# Nanobody design review: Veillonella holo-[acyl-carrier-protein] synthase

The target is holo-[acyl-carrier-protein] synthase from Veillonella.

Target sequence: MKLGIDIIEIERIQKAIERNNAFIERVYTPTEVSYCKGKGKHQYESFAGLYAAKEAFLKALGTGMRYGSWQEIQIDHDELGAPYITISGVFKNIFEQAGYSDVQVSISHCQNIAMAQVILSK

Starting nanobody, numbered sequentially rather than by an antibody scheme: EVQLVESGGRLVRTGGSLRLSCAASGSVSSIKNMGWFRQAPGKEREVVALINYDEGVTWHADFVKGRFTISRDNAKNTVYLQMNSLKPEDTAVYYCAARTYDRSSWYWGQGTQVTVSS

Predicted complex (target, then binder):
């Protein structure tokens, strides 16, 4: 079992997205962009939460943002709105070859801060 | 554009050693990561070893158990895979791969065949 956590200021993510179209394209999948923009005025909380989830995943995996890309870690939501992670590319290879079979994520935010925790289990 | 040329694959006996080389050319200053993948007949391609160019940090798959070592010669823009204690299950086509900072996809070499006989 491996654990990762990340905390990020929502305003920092908002500024990065507003300043740089390349940031949103580099970090988020089209599905994630649609999901977050669908939140309207609350979209930056969602963008920040997804960013924190990707960072938490990479901390748990132990690679950092090396070898793979941000879009290989996609945060999806079930019918009840609960997040789950879909892994692809080289990060999927590393995850499976390390013997992990399950990944769980939780995302929360308050006024200024988004947080995510990820658990990898065999 | 990045071009990759592997060499060194051949037939070796179980327990033997082999070193694969991968020479990178083209936009080599844009390379962020390199690695070795392999594909045995009827199986999916799997990652064997990776190296991050910025930090020099390496990663190796558990199934090589310290038997394989990825390394880099900066002066020649070349990465190596030193393979020791080879087993028949290491038989595969080995691919060199590179990822640049401006793309999410990998550039691939043509592959080099490694065959380990009992």
């Amino acid at each position: 079992m491996k654990l990762g956590i990340d905390i990020i200021e929502i305003e920092r993510i908002q500024k990065a997205i507003e300043r740089n179209n390349a940031f949103i394209e580099r970090v988020y999948t089209p599905t994630e962009v649609s999901y977050c923009k669908g939140k309207g005025k609350h979209q930056y909380e969602s963008f920040a939460g997804l960013y924190a989830a990707k960072e938490a995943f990479l901390k748990a995996l132990g690679t950092g943002m090396r070898y793979g890309s941000w879009q290989e870690i996609q945060i999806d939501h079930d019918e009840l709105g609960a997040p789950y992670i879909t892994i692809s590319g080289v990060f999927k290879n590393i995850f499976e070859q390390a013997g992990y079979s399950d990944v769980q994520v939780s995302i929360s935010h308050c006024q200024n801060i988004a947080m995510a925790q990820v658990i990898l289990s065999k | 554009e990045v071009q990759l040329v592997e060499s060194g694959g051949r037939l070796v006996r179980t327990g033997g050693s082999l070193r694969l080389s991968c020479a990178a050319s083209g936009s080599v200053s844009s390379i962020k990561n390199m690695g070795w993948f392999r594909q045995a007949p009827g199986k999916e391609r799997e990652v064997v070893a990776l190296i991050n160019y910025d930090e020099g940090v390496t990663w190796h798959a558990d199934f090589v158990k310290g038997r394989f070592t990825i390394s880099r010669d900066n002066a020649k823009n070349t990465v190596y895979l030193q393979m020791n204690s080879l087993k028949p299950e290491d038989t595969a086509v080995y691919y060199c791969a590179a990822r640049t900072y401006d793309r999410s996809s990998w550039y691939w070499g043509q592959g080099t065949q490694v065959t380990v006989s009992s």

Every structure and binding outcome here is a prediction drawn from a modelled interface, and none is measured.

## Candidate 1: E55D/S104P

The starting nanobody is the first reference. Its E55, in CDR2, forms a salt bridge with target R66, while S104 in CDR3 only grazes target S69. With E55D/S104P the modelled interface improves, and this candidate becomes the reference.

The shorter D55 keeps the salt bridge, and P104 lightly touches target S69 and E72. Binder N52 gains contact with target Y67, although binder N33 loses its hydrogen bond to that residue's backbone. A less flexible acid or a stiffer CDR3 could explain the gain, but neither swap can be credited alone.

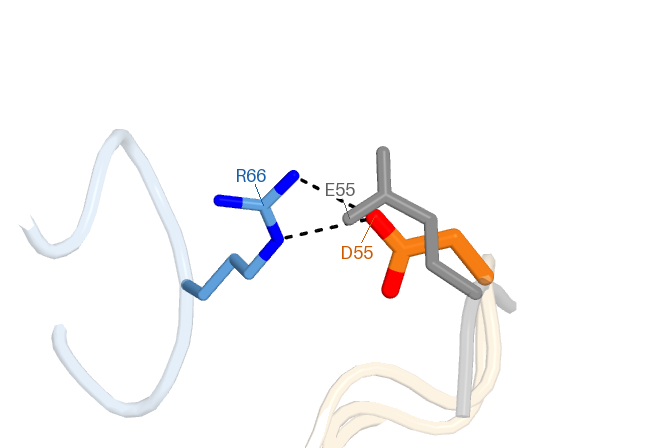
E55D is shown with the old side chain in gray, the new one in orange and target R66 in blue. Dashes in these pictures mark polar contacts in a single prediction; the text counts only contacts that most of the models share.

## Candidate 2: R99L/D102L

Two charged CDR3 residues become leucine. R99 hydrogen-bonds to the backbone of target Y67 and G68 and rests against G68, whereas D102 has no lasting contact with the target. Predicted affinity rises, and both swaps join the reference.

L99 lies against target G68 and S69, while L102 stays out of the interface. Binder N33 regains its bond to target Y67, binder T58 adds a backbone bond to the same residue, and framework F37 meets target V90. Some contacts go, including the backbone bond from binder V47 to target Q97. Leucine may let the nanobody settle more snugly over the target loop, where glycine leaves the backbone exposed.

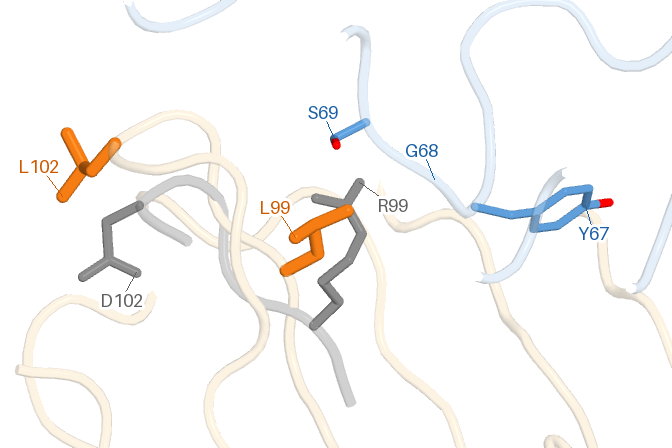
R99L/D102L is shown with target Y67, G68 and S69.

## Candidate 3: N52E/W106H

N52 in CDR2 leans on target R66, and W106 in CDR3 covers target V90. Changing them to glutamate and histidine is computed to be strongly unfavorable, so the reference stands.

The model cannot place this nanobody reliably, leaving no new contacts to interpret. Histidine offers valine less nonpolar surface, and glutamate may fit poorly despite the nearby arginine. Either could be responsible.

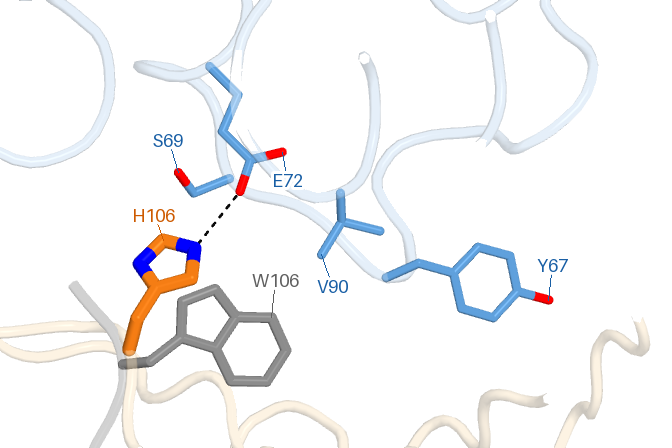
W106H appears with target Y67, S69, E72 and V90.

## Candidate 4: L99S/P104N

This pair puts small polar residues into CDR3. In the reference, L99 contacts target G68 and S69, while P104 makes a backbone hydrogen bond to target S69 and sits against Q71. The candidate is expected to be a weaker binder and is set aside.

S99 only brushes target Y67, and N104 hardly reaches target Q71. Binder F37 also leaves target V90, and binder T58 loses its bond to target Y67. Reduced packing at both swapped positions is a plausible cause.

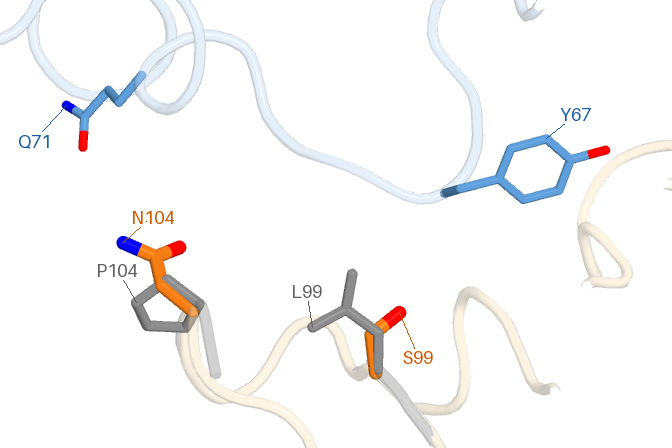
L99S/P104N is shown with target Y67 and Q71, with the old binder laid onto the new pose.

## Candidate 5: L99R

L99, which lies over target G68 and S69, returns to arginine while L102 stays. Predicted affinity falls, and the reference keeps leucine.

R99 touches the same residues, hydrogen-bonds to the backbone of target Y67 and G68, and forms a salt bridge with target E72. Binder P104, however, loses its bond to target S69. The added polar contacts may not repay the cost of stripping water from a long, charged side chain and holding it still. This single swap supports position 99 as a source of the gain in candidate 2.

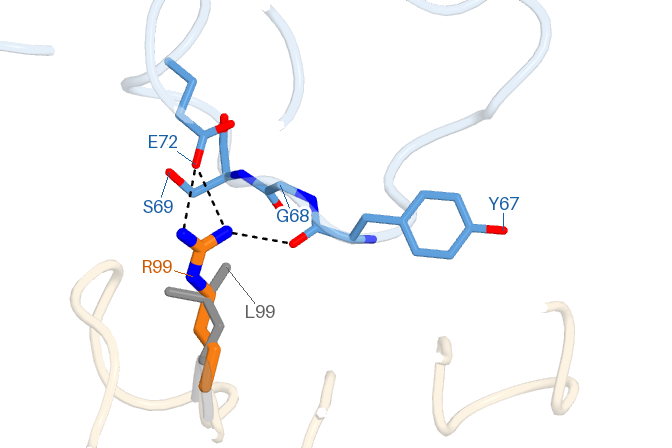
L99R is drawn beside target Y67, G68, S69 and E72.

## Candidate 6: L50N/I51L

In CDR2, L50 spans target Y67 and V90, while I51 makes only glancing contact with Y67. By the model, L50N/I51L is far less likely to bind, and it is dropped.

No dependable binding arrangement emerges. A polar amide between an aromatic ring and a valine is the more obvious liability, though I51L could also disturb the base of CDR2.

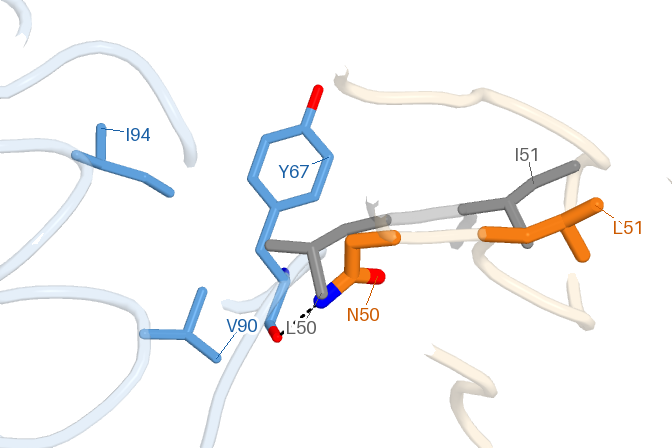
L50N/I51L is shown with target Y67, V90 and I94.

## Candidate 7: Y101W

Y101 in CDR3, which just skims target R26, becomes the larger tryptophan. Predicted affinity is essentially unchanged, and the reference retains tyrosine.

W101 touches target R26 just as lightly. The position seems too peripheral for a bigger ring to add useful contact.

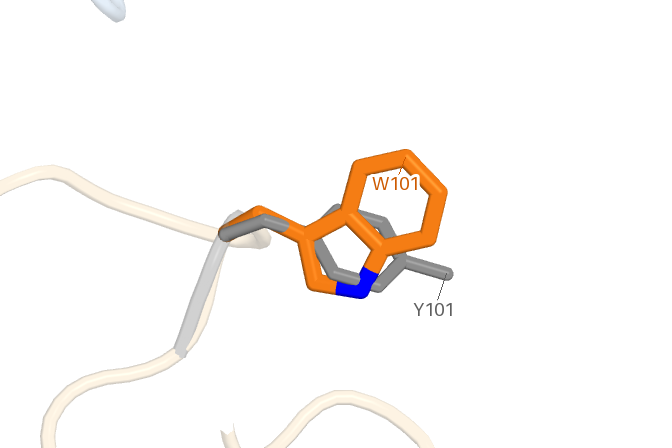
Y101W is shown with no target residue close enough to be drawn.

## Candidate 8: D55E/W59H

Both swaps are in CDR2, where D55 pairs with target R66 and W59 stretches across target Y67, N93, I94 and Q97. The modelled interface deteriorates sharply, and neither swap is kept.

E55 preserves the salt bridge, but H59 reaches only target Y67 and I94. Framework H60 and D62 lose their hydrogen bonds to target Q97, although binder V47 gains backbone bonds to target N93 and Q97. The smaller ring probably links the target's loop and helix less well, but D55E may share the blame.

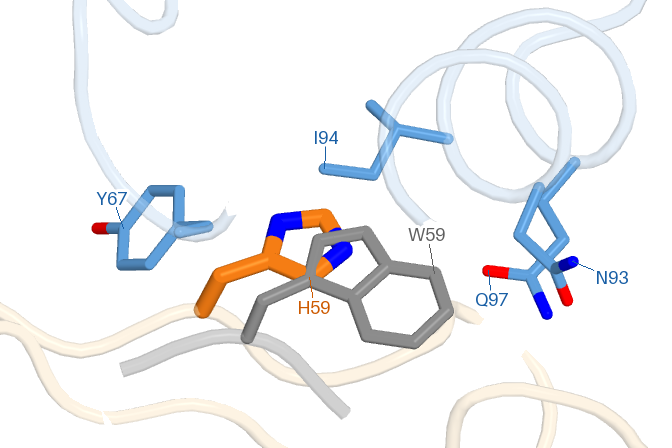
W59H appears with target Y67, N93, I94 and Q97.

## Candidate 9: N33W/N52Y

Aromatic rings replace two asparagines. N33 in CDR1 both rests on target Y67 and hydrogen-bonds to its backbone, while N52 contacts target R66. This candidate is expected to be a much weaker binder, leaving the reference in place.

Its position on the target is uncertain. The rings may crowd the target loop where the compact amides fit, though their effects cannot be separated.

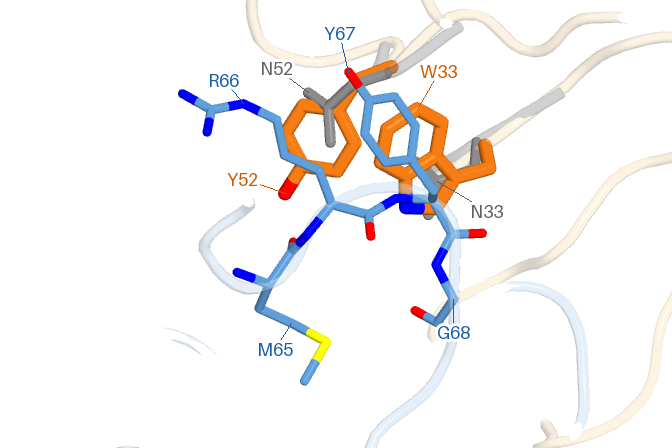
N33W/N52Y is laid onto the earlier design's pose, with target M65, R66, Y67 and G68.

## Candidate 10: D55Y/W59V

D55, the salt-bridge partner of target R66, becomes tyrosine. W59, which covers target Y67, N93, I94 and Q97, becomes valine. Predicted affinity falls steeply, and the pair is discarded.

The model settles on no trustworthy complex. Removing the charge and the broad ring together probably deprives CDR2 of both electrostatic attraction and nonpolar contact.

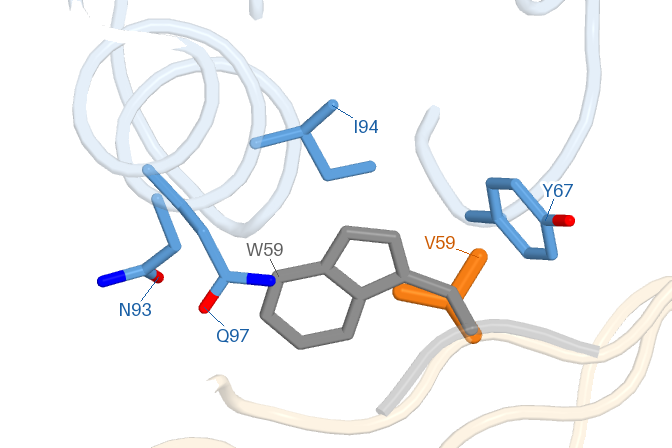
W59V is shown with target Y67, N93, I94 and Q97, with the variant laid onto the earlier design's pose.

## Candidate 11: L99T

Threonine replaces the leucine that contacts target G68 and S69. The swap is computed to be unfavorable and is not carried forward.

T99 merely grazes target Y67. Farther away, binder W59 loses target N93 and Q97, and a backbone bond to target Y67 passes from binder T58 to V57. Like serine, threonine appears too short or too polar to hold the seating that leucine provides.

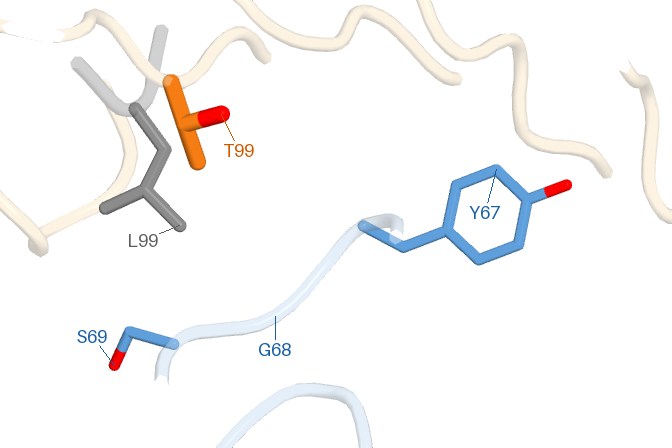
L99T is drawn with target Y67, G68 and S69.

## Candidate 12: L99F

Here the leucine over target G68 and S69 becomes phenylalanine. The modelled interface deteriorates greatly, so L99 stays.

F99 touches the same residues, and its own contacts do not explain the loss. Elsewhere, binder F37, W59 and H60 lose their respective contacts with target V90, N93 and Q97. The rigid ring may tilt the nanobody against that helix, suggesting that shape matters here as well as hydrophobicity.

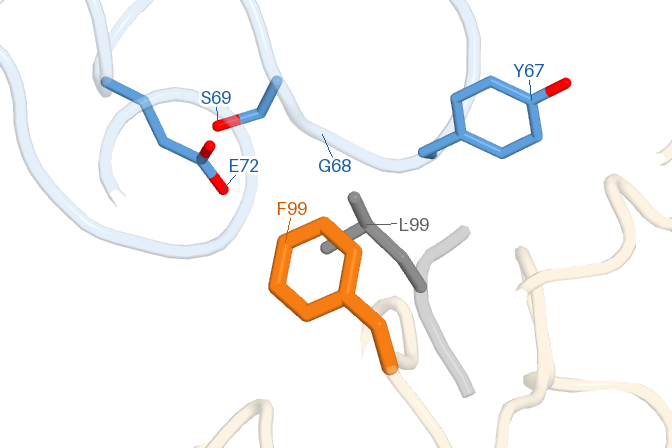
L99F appears beside target Y67, G68, S69 and E72.

## Candidate 13: N33Y/Y101H

N33 holds target Y67 through packing and a hydrogen bond to its backbone, while Y101 scarcely meets target R26. The model makes N33Y/Y101H much less likely to bind, and the reference is unchanged.

No reliable placement is found. Because position 101 tolerates tryptophan and has little contact, suspicion falls mainly on the bulky ring at 33, although that swap is not isolated.

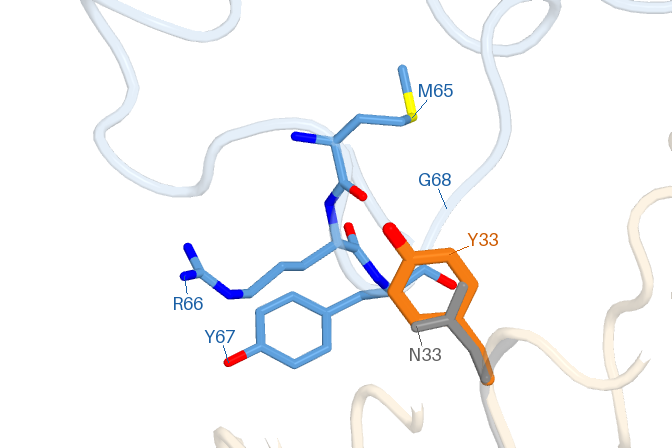
N33Y is laid onto the earlier design's pose, with target M65, R66, Y67 and G68.

## Candidate 14: N33V/Y101F

Valine removes the N33 amide that bonds to the backbone of target Y67. Phenylalanine removes the hydroxyl of Y101, which lies at the fringe of target R26. Predicted affinity falls a long way, and neither swap is retained.

V33 still touches target Y67 but lacks the hydrogen bond, and F101 remains marginal. Binder N52 picks up a bond to the backbone of target Y67 without rescuing the candidate. A compact side chain at 33 may therefore be insufficient without the polar group.

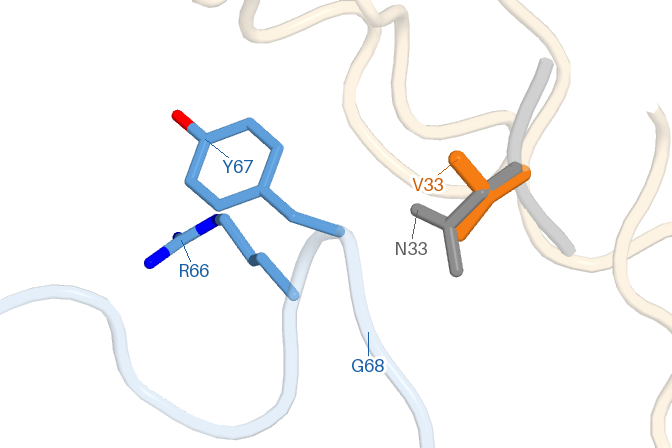
N33V is shown with target R66, Y67 and G68.

## Candidate 15: T58L/P104R

T58 in CDR2 makes a backbone hydrogen bond to target Y67. P104 makes one to target S69 and also contacts Q71. Swapping them for leucine and arginine is computed to be highly unfavorable, so the reference holds.

Both bonds disappear: L58 only brushes target Y67, though R104 still lies against target Q71. Binder W59 loses target N93 and Q97, and binder H60 loses its bond to Q97. Since the bonds lost at the swapped positions involve the backbone, altered loop shape or seating is a likely cause.

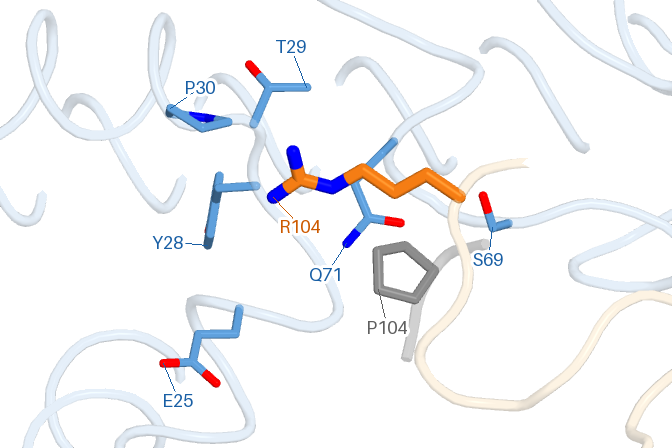
P104R appears with target E25, Y28, T29, P30, S69 and Q71.

## Candidate 16: V28T/N33V

Both swaps lie in CDR1, where V28 has no persistent target contact and N33 rests on and bonds to target Y67. A far weaker binder is expected, and the candidate is set aside.

T28 stays clear of the target, and V33 again keeps the packing without the bond. A new bond from binder K32 to the backbone of target G68 does not compensate. Large losses with different peripheral partner swaps point to N33V as the probable cause.

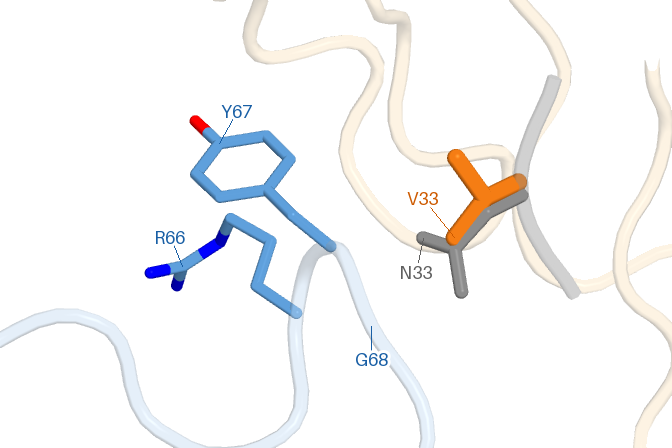
N33V is drawn beside target R66, Y67 and G68.

## Candidate 17: W59N

W59 alone changes, replacing the ring that spans target Y67, N93, I94 and Q97 with a small amide. By the model, binding becomes far less likely, and tryptophan stays.

The nanobody no longer has a well-defined position on the target. This loss belongs to position 59 alone, and it agrees with the pairs containing histidine and valine. The broad indole probably anchors the binder across the target's loop and helix.

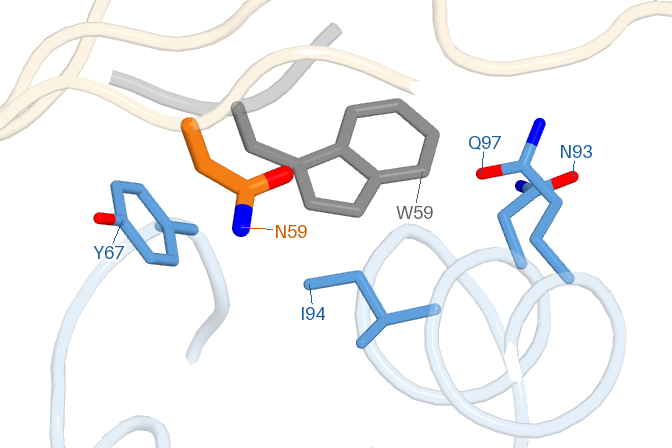
W59N is shown with target Y67, N93, I94 and Q97.

## Candidate 18: V57S

V57 in CDR2, in faint contact with target R66 and Y67, becomes serine. The modelled interface improves, and this candidate becomes the reference.

S57 now sits against target Y67, and binder N52 gains contact with it too. No new hydrogen bond to the target appears, so the benefit may come from removing a branched side chain and letting CDR2 close around the tyrosine.

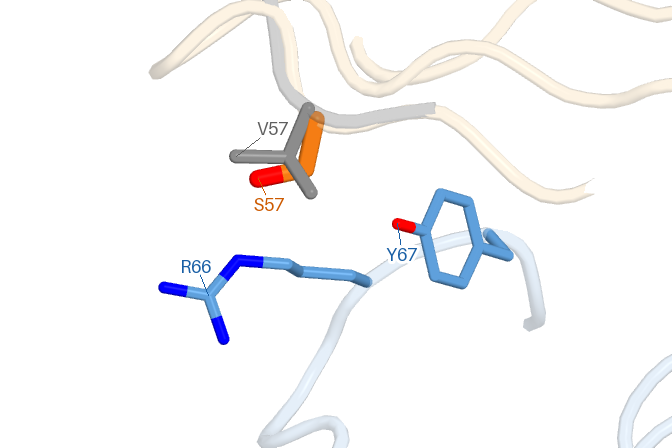
V57S appears with target R66 and Y67.

## E55D/V57S/R99L/D102L/S104P

Candidate 18 is the best design overall, combining V57S with the swaps from candidates 1 and 2. It is expected to be a much stronger binder than the starting nanobody, and its interface is modelled with confidence.

Final sequence: EVQLVESGGRLVRTGGSLRLSCAASGSVSSIKNMGWFRQAPGKEREVVALINYDDGSTWHADFVKGRFTISRDNAKNTVYLQMNSLKPEDTAVYYCAALTYLRPSWYWGQGTQVTVSS

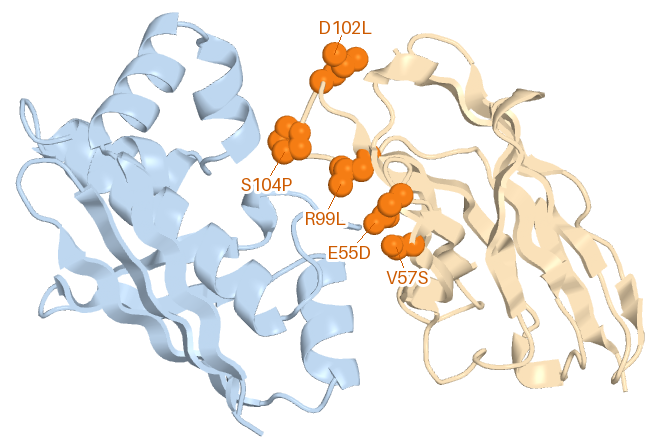
The whole final complex is shown with the target in pale blue, the binder in pale orange and the side chains that differ from the start as orange spheres.

## What this target wants from a binder

The predictions favor a close fit around target Y67 and its loop. Binder N33, L50, N52, S57 and W59 surround the tyrosine, with hydrogen bonds from N33 and the T58 backbone. The favored arrangement has a compact amide at 33, a nonpolar residue at 50, a small one at 57 and an acid at 55 facing target R66. The evidence for 33, 50, 52 and 55 comes only from paired swaps.

Along the helical stretch from target V90 to Q97, the clearest predicted need is tryptophan at binder 59. Binder F37, L50 and W106 cover target V90, binder V47 meets target N93, and framework H60 and D62 hydrogen-bond to target Q97.

In CDR3, the model prefers a medium aliphatic side chain at 99 over target G68 and S69, with leucine ahead of the shorter, charged and aromatic alternatives tried. Proline at 104 accompanies the better designs, though it is never tested alone, while positions 101 and 102 offer little direct contact.

The predictions argue against shrinking W59, crowding the target loop with rings at 33 or 99, removing the N33 amide, or trading the fit of L99 for extra polar contacts.